The target was an MqsA family antitoxin from a type II toxin-antitoxin system of Dorea. Its site was a mostly helical surface, mixing hydrophobic and charged side chains, together with a loop at the C-terminal end of the chain.

Target sequence: MKDTYRKKEGFLTSSDIRNIREKYGISQSDLCMLLGWGGKTITRYESHQVQDKAHDTILKKIDQDLEWFLSLLNDAKDNISSEAYRKYLETATTLYEEDQGLSRLCLRRRKIF

The starting design, a 66-residue minibinder: QAERVLRRASIYEYYYRKDGGDPLHYDLMKKPIRELRNDRAGLEYIARSDKDGIRRAAEEVLAELQ

In silico complex, binder last:
């Protein structure tokens, strides 16, 4: 799906938002839970409602900052099912490991973990 | 192989320690270590970790191999 307005303003398209969420393997409602958003907000953004600038910025950051996604996930662990939490954490951990591999190409090591 | 498992387990061990040694993160830590059940030398390497949760999990997996 193309979103002419979103592209024009440098916003994430509906497809971009869906791809970010599917990268983490997280449901629309659970992502809203992590972000503190209304339970159908991501659903509406993926179905053509244009996000405001503040939410656009947050979605771009969550796509780029895997440590932040991990921290949001940990903060929400009691608000989502244990089965979902385990799955999301395993997926995000794999993504984080891949990012650390790229950081080694720059000859720098992260020491958070 | 064992190094990758150790790095992954270390992420879970961070949250294990941060949350006071909870069983949920312990199980998550042990899962990738169990993937090395056919690599005794790799498990023994991991069991030398100075991180308590990782060492315990590796020792438990080694014990399961008998």
């Amino acid at each position: 799906m193309k979103d002419t307005y979103r592209k024009k303003e440098g916003f994430l398209t509906s497809s971009d938002i869906r791809n970010i969420r599917e990268k983490y393997g997280i449901s629309q409602s659970d992502l809203c839970m992590l972000l503190g958003w209304g339970g159908k907000t991501i659903t509406r953004y993926e179905s053509h409602q244009v996000q405001d600038k503040a939410h656009d910025t947050i979605l771009k950051k969550i796509d780029q900052d895997l440590e932040w996604f991990l921290s949001l996930l940990n903060d929400a662990k009691d608000n989502i099912s244990s089965e979902a939490y385990r799955k999301y954490l395993e997926t995000a951990t794999t993504l984080y490991e891949e990012d650390q591999g790229l950081s080694r190409l720059c000859l720098r090591r992260r020491k958070i973990f | 192989q064992a190094e990758r498992v150790l790095r992954r387990a270390s992420i879970y061990e961070y949250y294990y320690r941060k949350d006071g040694g909870d069983p949920l993160h312990y199980d998550l830590m042990k899962k990738p270590i169990r993937e090395l059940r056919n690599d005794r030398a790799g498990l023994e390497y991991i069991a030398r970790s100075d991180k308590d949760g990782i060492r315990r999990a590796a020792e438990e997996v080694l014990a399961e191999l008998q």

All structures and changes in binding described here were computed predictions, with nothing measured at the bench.

At the start, the binder's first helix laid Ile11, Tyr12, Tyr14 and Tyr15 against a target surface that included Leu89, Thr93, Tyr96 and Phe113, while its second helix met the target around Tyr85, Arg86 and Glu90. Each mutant was made from, and compared with, the best design so far, called the reference. All edits were in the binder, and every residue named with a number above 66 belongs to the target.

Arg4Phe + Arg7Met ranked worse than the starting design. In the first helix, Arg4 had only grazed target Glu97, and Arg7 had rested against target Arg104 despite their like charges. The mutant could not be placed reliably on the target, so its contacts were unknown. Removing two positive charges near an acidic residue may have cost more than relieving the repulsion gained.

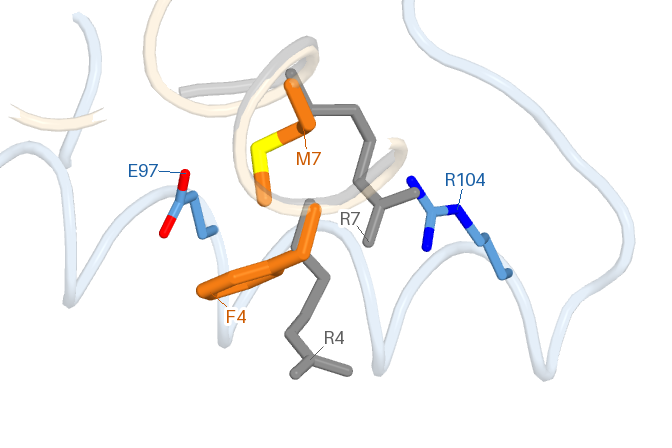
Arg4Phe + Arg7Met overlaid on the reference pose near target Glu97 and Arg104, with old side chains in gray, new ones in orange and target residues in blue. Here and below, any dashes link polar atoms that lie close in one sampled model; the text goes by what most predictions agree on, which may be fewer bonds.

Asp19Asn ranked far better and became the reference. At the end of the first helix, the aspartate had made a hydrogen bond to target Asn74 and a salt bridge with Lys77. The asparagine hydrogen-bonded to both and also packed against Lys77. An amide can both donate and accept hydrogen bonds, whereas a carboxylate only accepts them, which probably suited this polar patch well enough to outweigh the lost salt bridge.

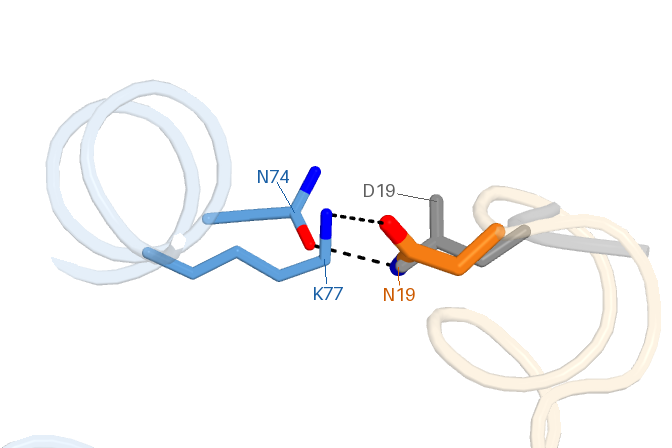
Asp19Asn beside target Asn74 and Lys77.

With Arg8Ser + Lys18Phe + Lys31Arg, the design ranked far worse. Binder Arg8 had lain across target Thr93, Thr94 and Glu97, with hydrogen bonds to the latter two and a salt bridge to Glu97. Lys18 had scarcely reached target Asn74, and Lys31 had paired with Glu90. No dependable pose emerged. Serine is too short to replace the arginine's network, making it a plausible cause, although the three edits were not separated.

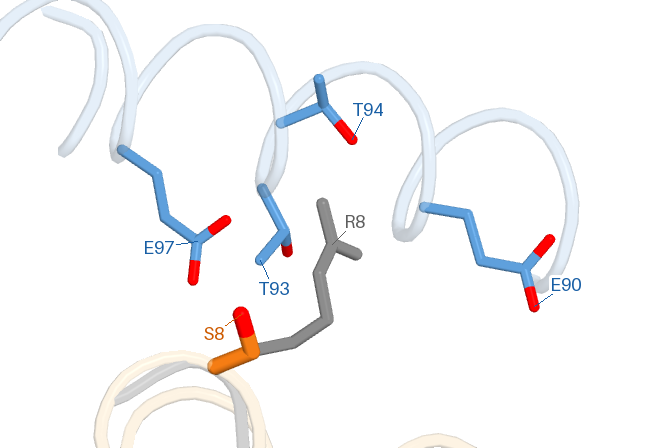
Arg8Ser overlaid on the reference pose, with target Glu90, Thr93, Thr94 and Glu97.

Asp27Phe, in the second helix, ranked far worse. The aspartate had formed a salt bridge with target Arg86 in the starting design but only brushed it in the reference, and the mutant's placement was uncertain. So slight a contact did not readily explain the loss, though a negative charge near Arg86 may still have helped, or the ring may have been hard to accommodate.

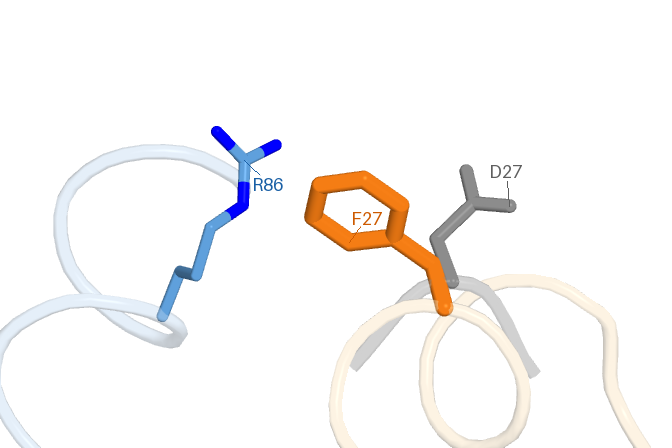
Asp27Phe beside target Arg86.

Glu3Leu + Tyr12Phe ranked better, and both edits were carried forward. Position 3 had no lasting target contact before or after. Phe12 packed against target Leu89 and Thr93 as the tyrosine had. Elsewhere, binder Leu24 gained contact with target Arg86, and Arg8 lost its backbone hydrogen bond to Glu97. The ring evidently packed without its hydroxyl, which can be costly to bury, but leucine's tendency to favor a helix could also have contributed.

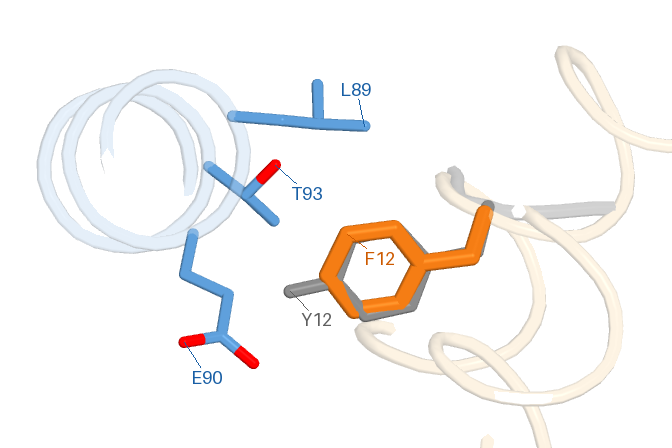
Tyr12Phe with target Leu89, Glu90 and Thr93.

Ser10Leu + Ile11Val + Pro32Val ranked better and took over as the reference. Leu10 packed against target Phe113, which the serine had hardly reached. Val11 kept the isoleucine's contacts with target Thr93 and Tyr96 but exchanged Phe113 for Leu70. Position 32 stayed off the interface, although removing a proline may have steadied the second helix. The binder's arginines also rearranged: Arg4 gained a salt bridge with target Glu97 and Arg7 came to lie against that residue, while Arg8 lost its own salt bridge there and its hydrogen bonds to Thr94 and the Glu90 backbone. No single edit could be credited.

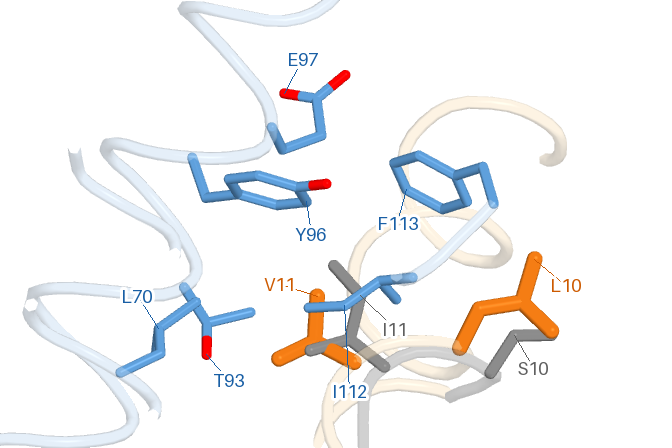
Ser10Leu + Ile11Val among target Leu70, Thr93, Tyr96 and Phe113.

The mutant Arg7Lys + Tyr15Phe + Leu28Phe ranked far worse. In the reference, Arg7 had touched target Phe113 and formed a salt bridge with Glu97, Tyr15 had covered Leu70 and Asn74, and Leu28 had sat against Arg86, Leu89 and Glu90. The new contacts could not be read with confidence. Though each edit looked conservative, together they removed a guanidinium group and a hydroxyl and added bulk at a packed position, any of which might have mattered.

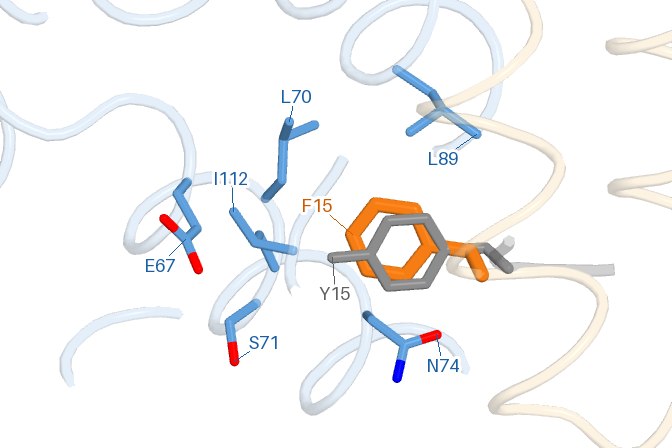
Tyr15Phe with surrounding target residues, including Leu70, Ser71 and Asn74.

Glu13Asp + Leu24Ile left the ranking about the same, and the reference was kept. Position 13 made no consistent target contact with either side chain. Ile24 lay against target Tyr85 and Arg86 just as leucine had, although binder Leu28 lost its contact with Arg86. This patch appeared to accept either branching pattern in an aliphatic side chain of that size.

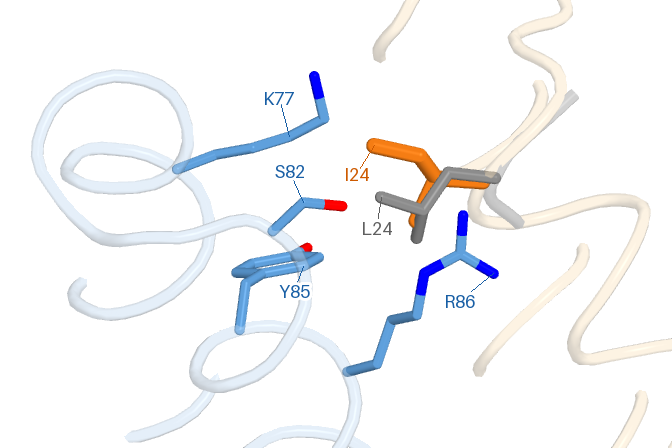
Leu24Ile with target Lys77, Ser82, Tyr85 and Arg86.

Leu24Ile + Gly53Ala ranked about level with the reference and was not carried forward. Ile24 again met target Tyr85 and Arg86, while position 53, in the fourth helix, remained outside the interface. Binder Val11, Tyr14 and Tyr15 all gained contact with target Phe113, so extra packing on that terminal residue did not necessarily make a better design.

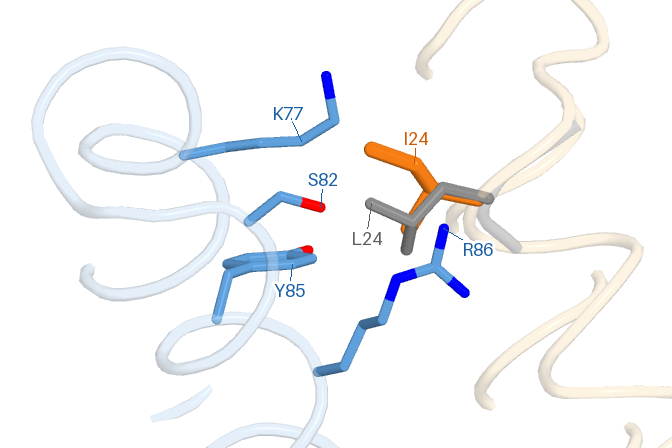
Leu24Ile near target Tyr85 and Arg86, with Lys77 and Ser82 also drawn.

Glu60Ala ranked far worse. Neither side chain at this fourth-helix position held a contact with the target, yet the binder shifted its pose. Binder Tyr14 lost its packing against target Ile112, and Arg7 moved away from Arg104. An indirect effect through the binder's fold or overall charge was possible, but the contacts did not establish a cause.

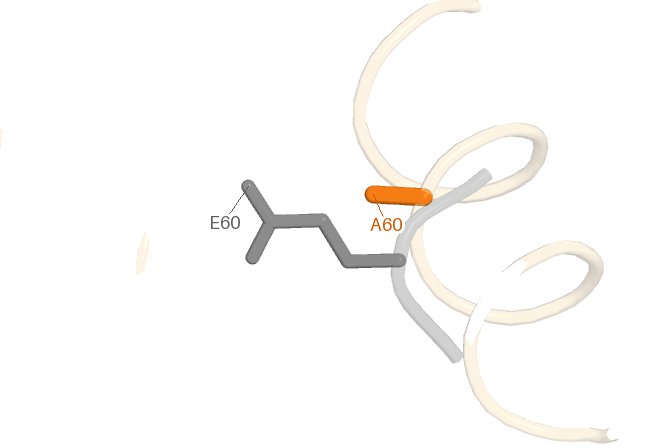
Glu60Ala, with no target residue near enough to be drawn.

Val5Ile + Val11Ile + Leu28Ile gave a design that ranked far worse. Val5 had made no regular target contact, Val11 had fitted against Leu70, Thr93 and Tyr96, and Leu28 against Arg86, Leu89 and Glu90. The mutant had no trustworthy pose. Earlier references had carried Ile11, which cast some suspicion on the altered branching at position 28, but the added bulk at position 5, or at 11 in its new surroundings, could not be excluded.

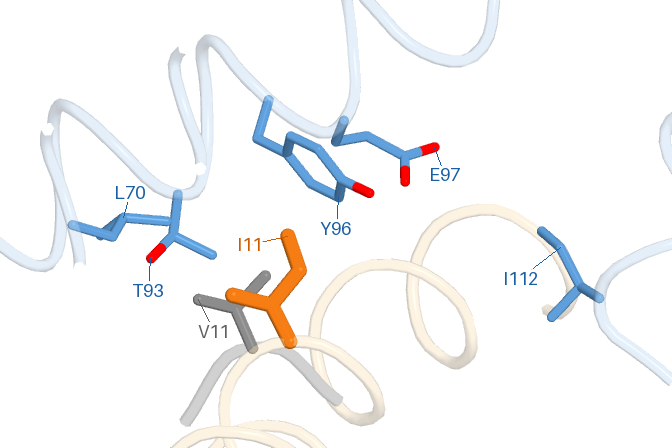
Val11Ile with target Leu70, Thr93, Tyr96, Glu97 and Ile112.

The single edit Ile54Val ranked far worse. This fourth-helix residue had no persistent target contact in either form. Binder Val11 gained contact with target Phe113 and Arg7 was no longer close to Arg104, neither of which explained the result. The missing methyl group may have loosened packing within the binder.

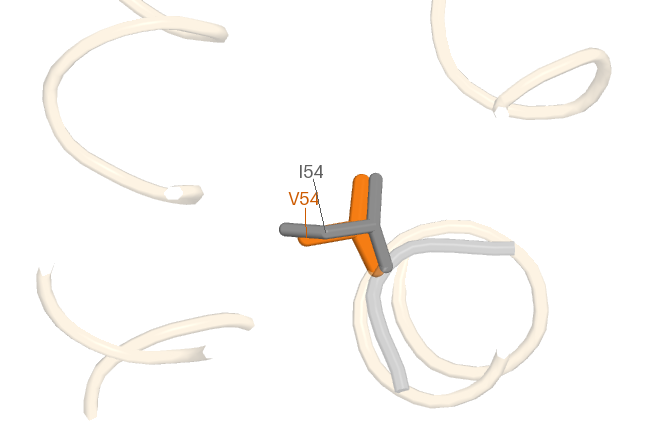
Ile54Val, with no target residue within drawing range.

Val11Ala ranked far worse. Valine had occupied the space against target Leu70, Thr93 and Tyr96, and with alanine the binder found no convincing placement. Since both valine and isoleucine had packed here in reference designs, the likely explanation was that a lone methyl group left this central hydrophobic patch underfilled.

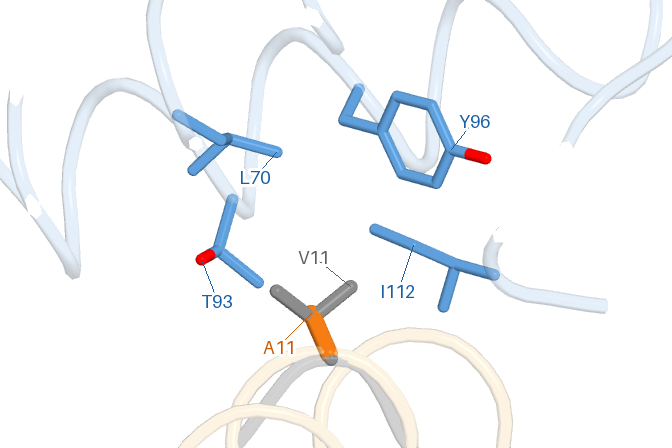
Val11Ala overlaid on the reference pose, with target Leu70, Thr93, Tyr96 and Ile112.

Combined as Val11Ala + Tyr15Ser + Lys18Arg, three first-helix edits ranked far worse. Val11 and Tyr15 had both leaned on target Leu70, and Tyr15 also on Asn74, which Lys18 only skimmed. The pose was again unresolved. Val11Ala had caused a large drop alone, so this mutant said little about the other two edits, although serine could hardly have covered the same surface as a ring.

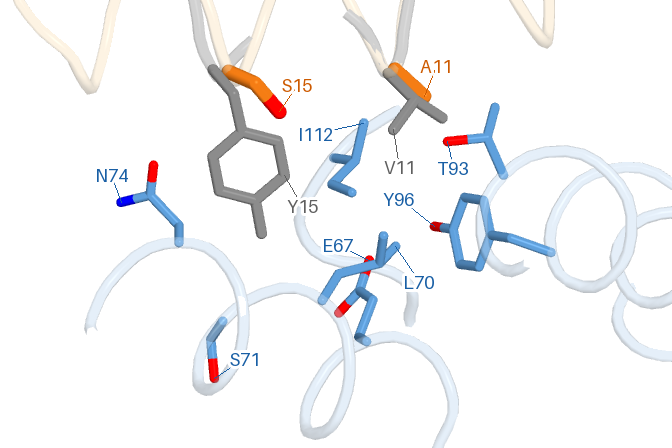
Val11Ala + Tyr15Ser overlaid on the reference pose, near target Leu70, Asn74, Thr93 and Tyr96.

For Leu10Ile + Leu24Tyr, the ranking was far worse. Leu10 had rested on target Phe113 and Leu24 on Tyr85 and Arg86, and no reliable pose showed what replaced those contacts. Given that position 24 had tolerated isoleucine, tyrosine may have been too large. Isoleucine at position 10, branched nearer the backbone and less favorable in a helix, could also have been responsible.

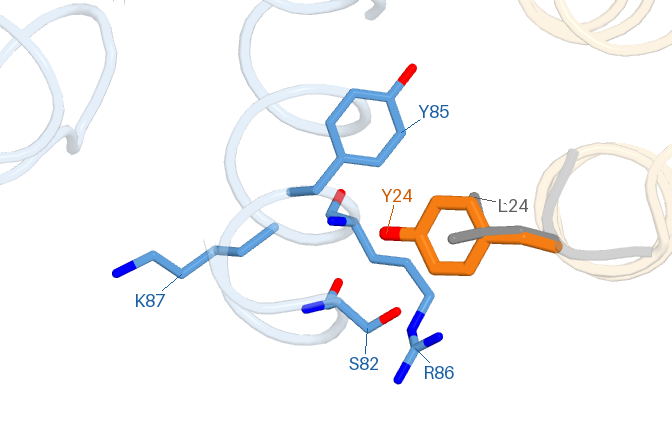
Leu24Tyr overlaid on the reference pose, with target Ser82, Tyr85, Arg86 and Lys87.

Asn19Asp + Leu24Ile + Lys31Arg ranked far worse. The reference had a hydrogen bond from Asn19 to target Asn74, packing from Leu24 against Tyr85 and Arg86, and a salt bridge from Lys31 to Glu90. The mutant's contacts were too uncertain to compare. Undoing the favorable Asp19Asn edit was the likeliest cause, since Leu24Ile had been tolerated. Lys31Arg was never tested alone and remained a possible contributor.

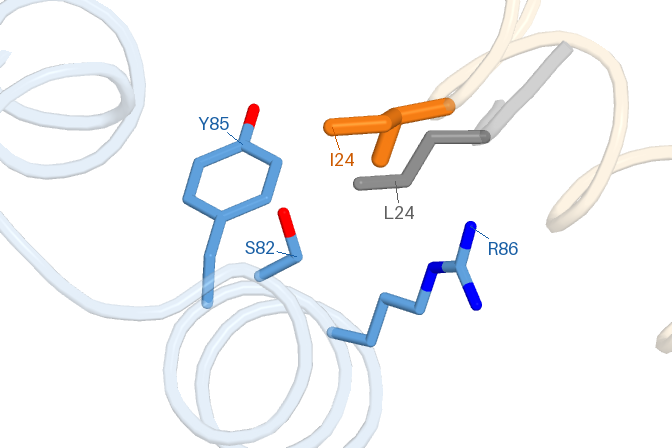
Leu24Ile beside target Ser82, Tyr85 and Arg86.

With Arg7Tyr, the design ranked far worse. Tyrosine still lay against target Glu97 but lacked the arginine's salt bridge to it and its contact with Phe113. Binder Leu28 also lost touch with target Arg86. The result suggested that a long, positive side chain reaching Glu97 was worth having even with target Arg104 close by.

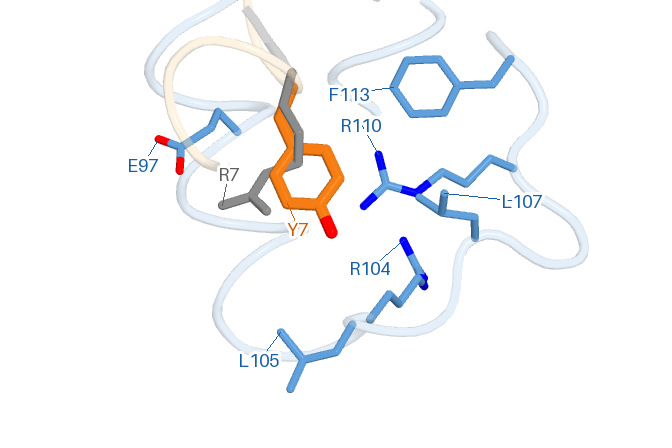
Arg7Tyr with nearby target residues, including Glu97, Arg104 and Phe113.

Arg7His + Phe12Asp + Tyr14Met ranked far worse. Arg7 had paired with target Glu97, Phe12 had covered Leu89, Glu90 and Thr93, and Tyr14 had met Ile112. The mutant could not be positioned with any certainty. Histidine is short and mostly neutral, and aspartate would put a negative charge beside Glu90 where a ring had been, so both were plausible causes, while the effect of Met14 stayed unknown.

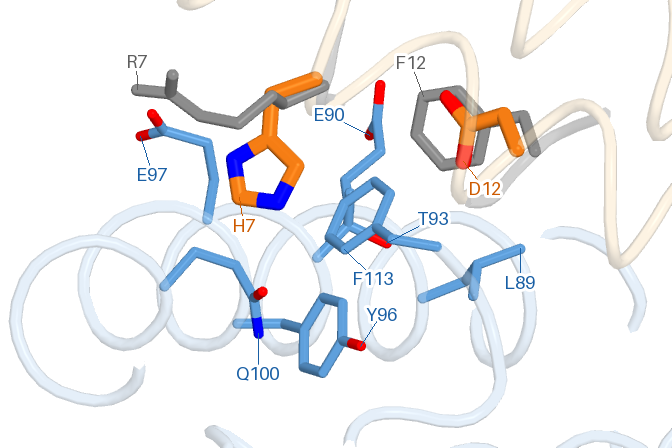
Arg7His + Phe12Asp overlaid on the reference pose, near target Leu89, Glu90, Thr93, Glu97 and Phe113.

The best design overall carried Glu3Leu + Ser10Leu + Ile11Val + Tyr12Phe + Asp19Asn + Pro32Val. It ranked far better than the start, and its interface was predicted with confidence.

Its sequence: QALRVLRRALVFEYYYRKNGGDPLHYDLMKKVIRELRNDRAGLEYIARSDKDGIRRAAEEVLAELQ

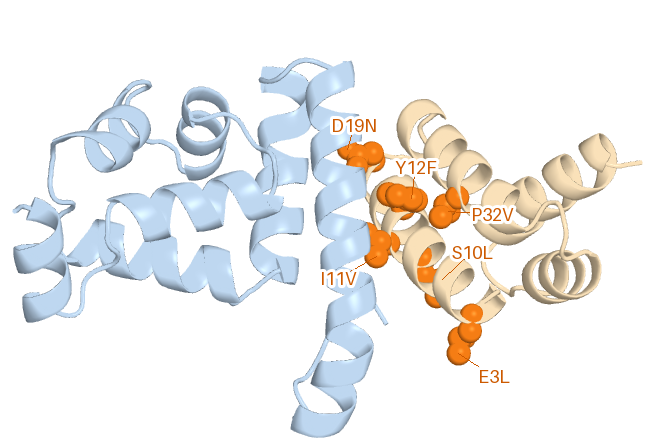
The whole final complex, with the target in pale blue, the binder in pale orange and side chains that differ from the start as orange spheres.

Against this target, the predictions favored a first helix with a hydrophobic center: valine at binder position 11 against target Leu70, Thr93 and Tyr96, and phenylalanine at 12 against Leu89, Glu90 and Thr93. Binder Leu10 and Tyr14 covered the target's terminal loop, and Tyr15 met Leu70 and Asn74, though none of these three was edited alone. On either side of this center, single edits supported neutral Asn19 facing target Asn74 and positive Arg7 facing Glu97, where Arg4 and Arg8 also gathered. On the second helix, the favored arrangement had leucine or isoleucine at 24 against target Tyr85 and Arg86, His25 hydrogen-bonded to Tyr85, Leu28 against Arg86, Leu89 and Glu90, and Lys31 paired with Glu90.

The predictions disfavored alanine at binder position 11, aspartate at 19, tyrosine at 7 and phenylalanine at 27. With less certainty, because the edits came in groups, they also disfavored serine at 8, an acid at 12, tyrosine at 24 and replacing Leu28. They favored keeping binder Ile54 and Glu60 as well, since trimming either brought a large loss in predicted binding even though neither was part of the interface.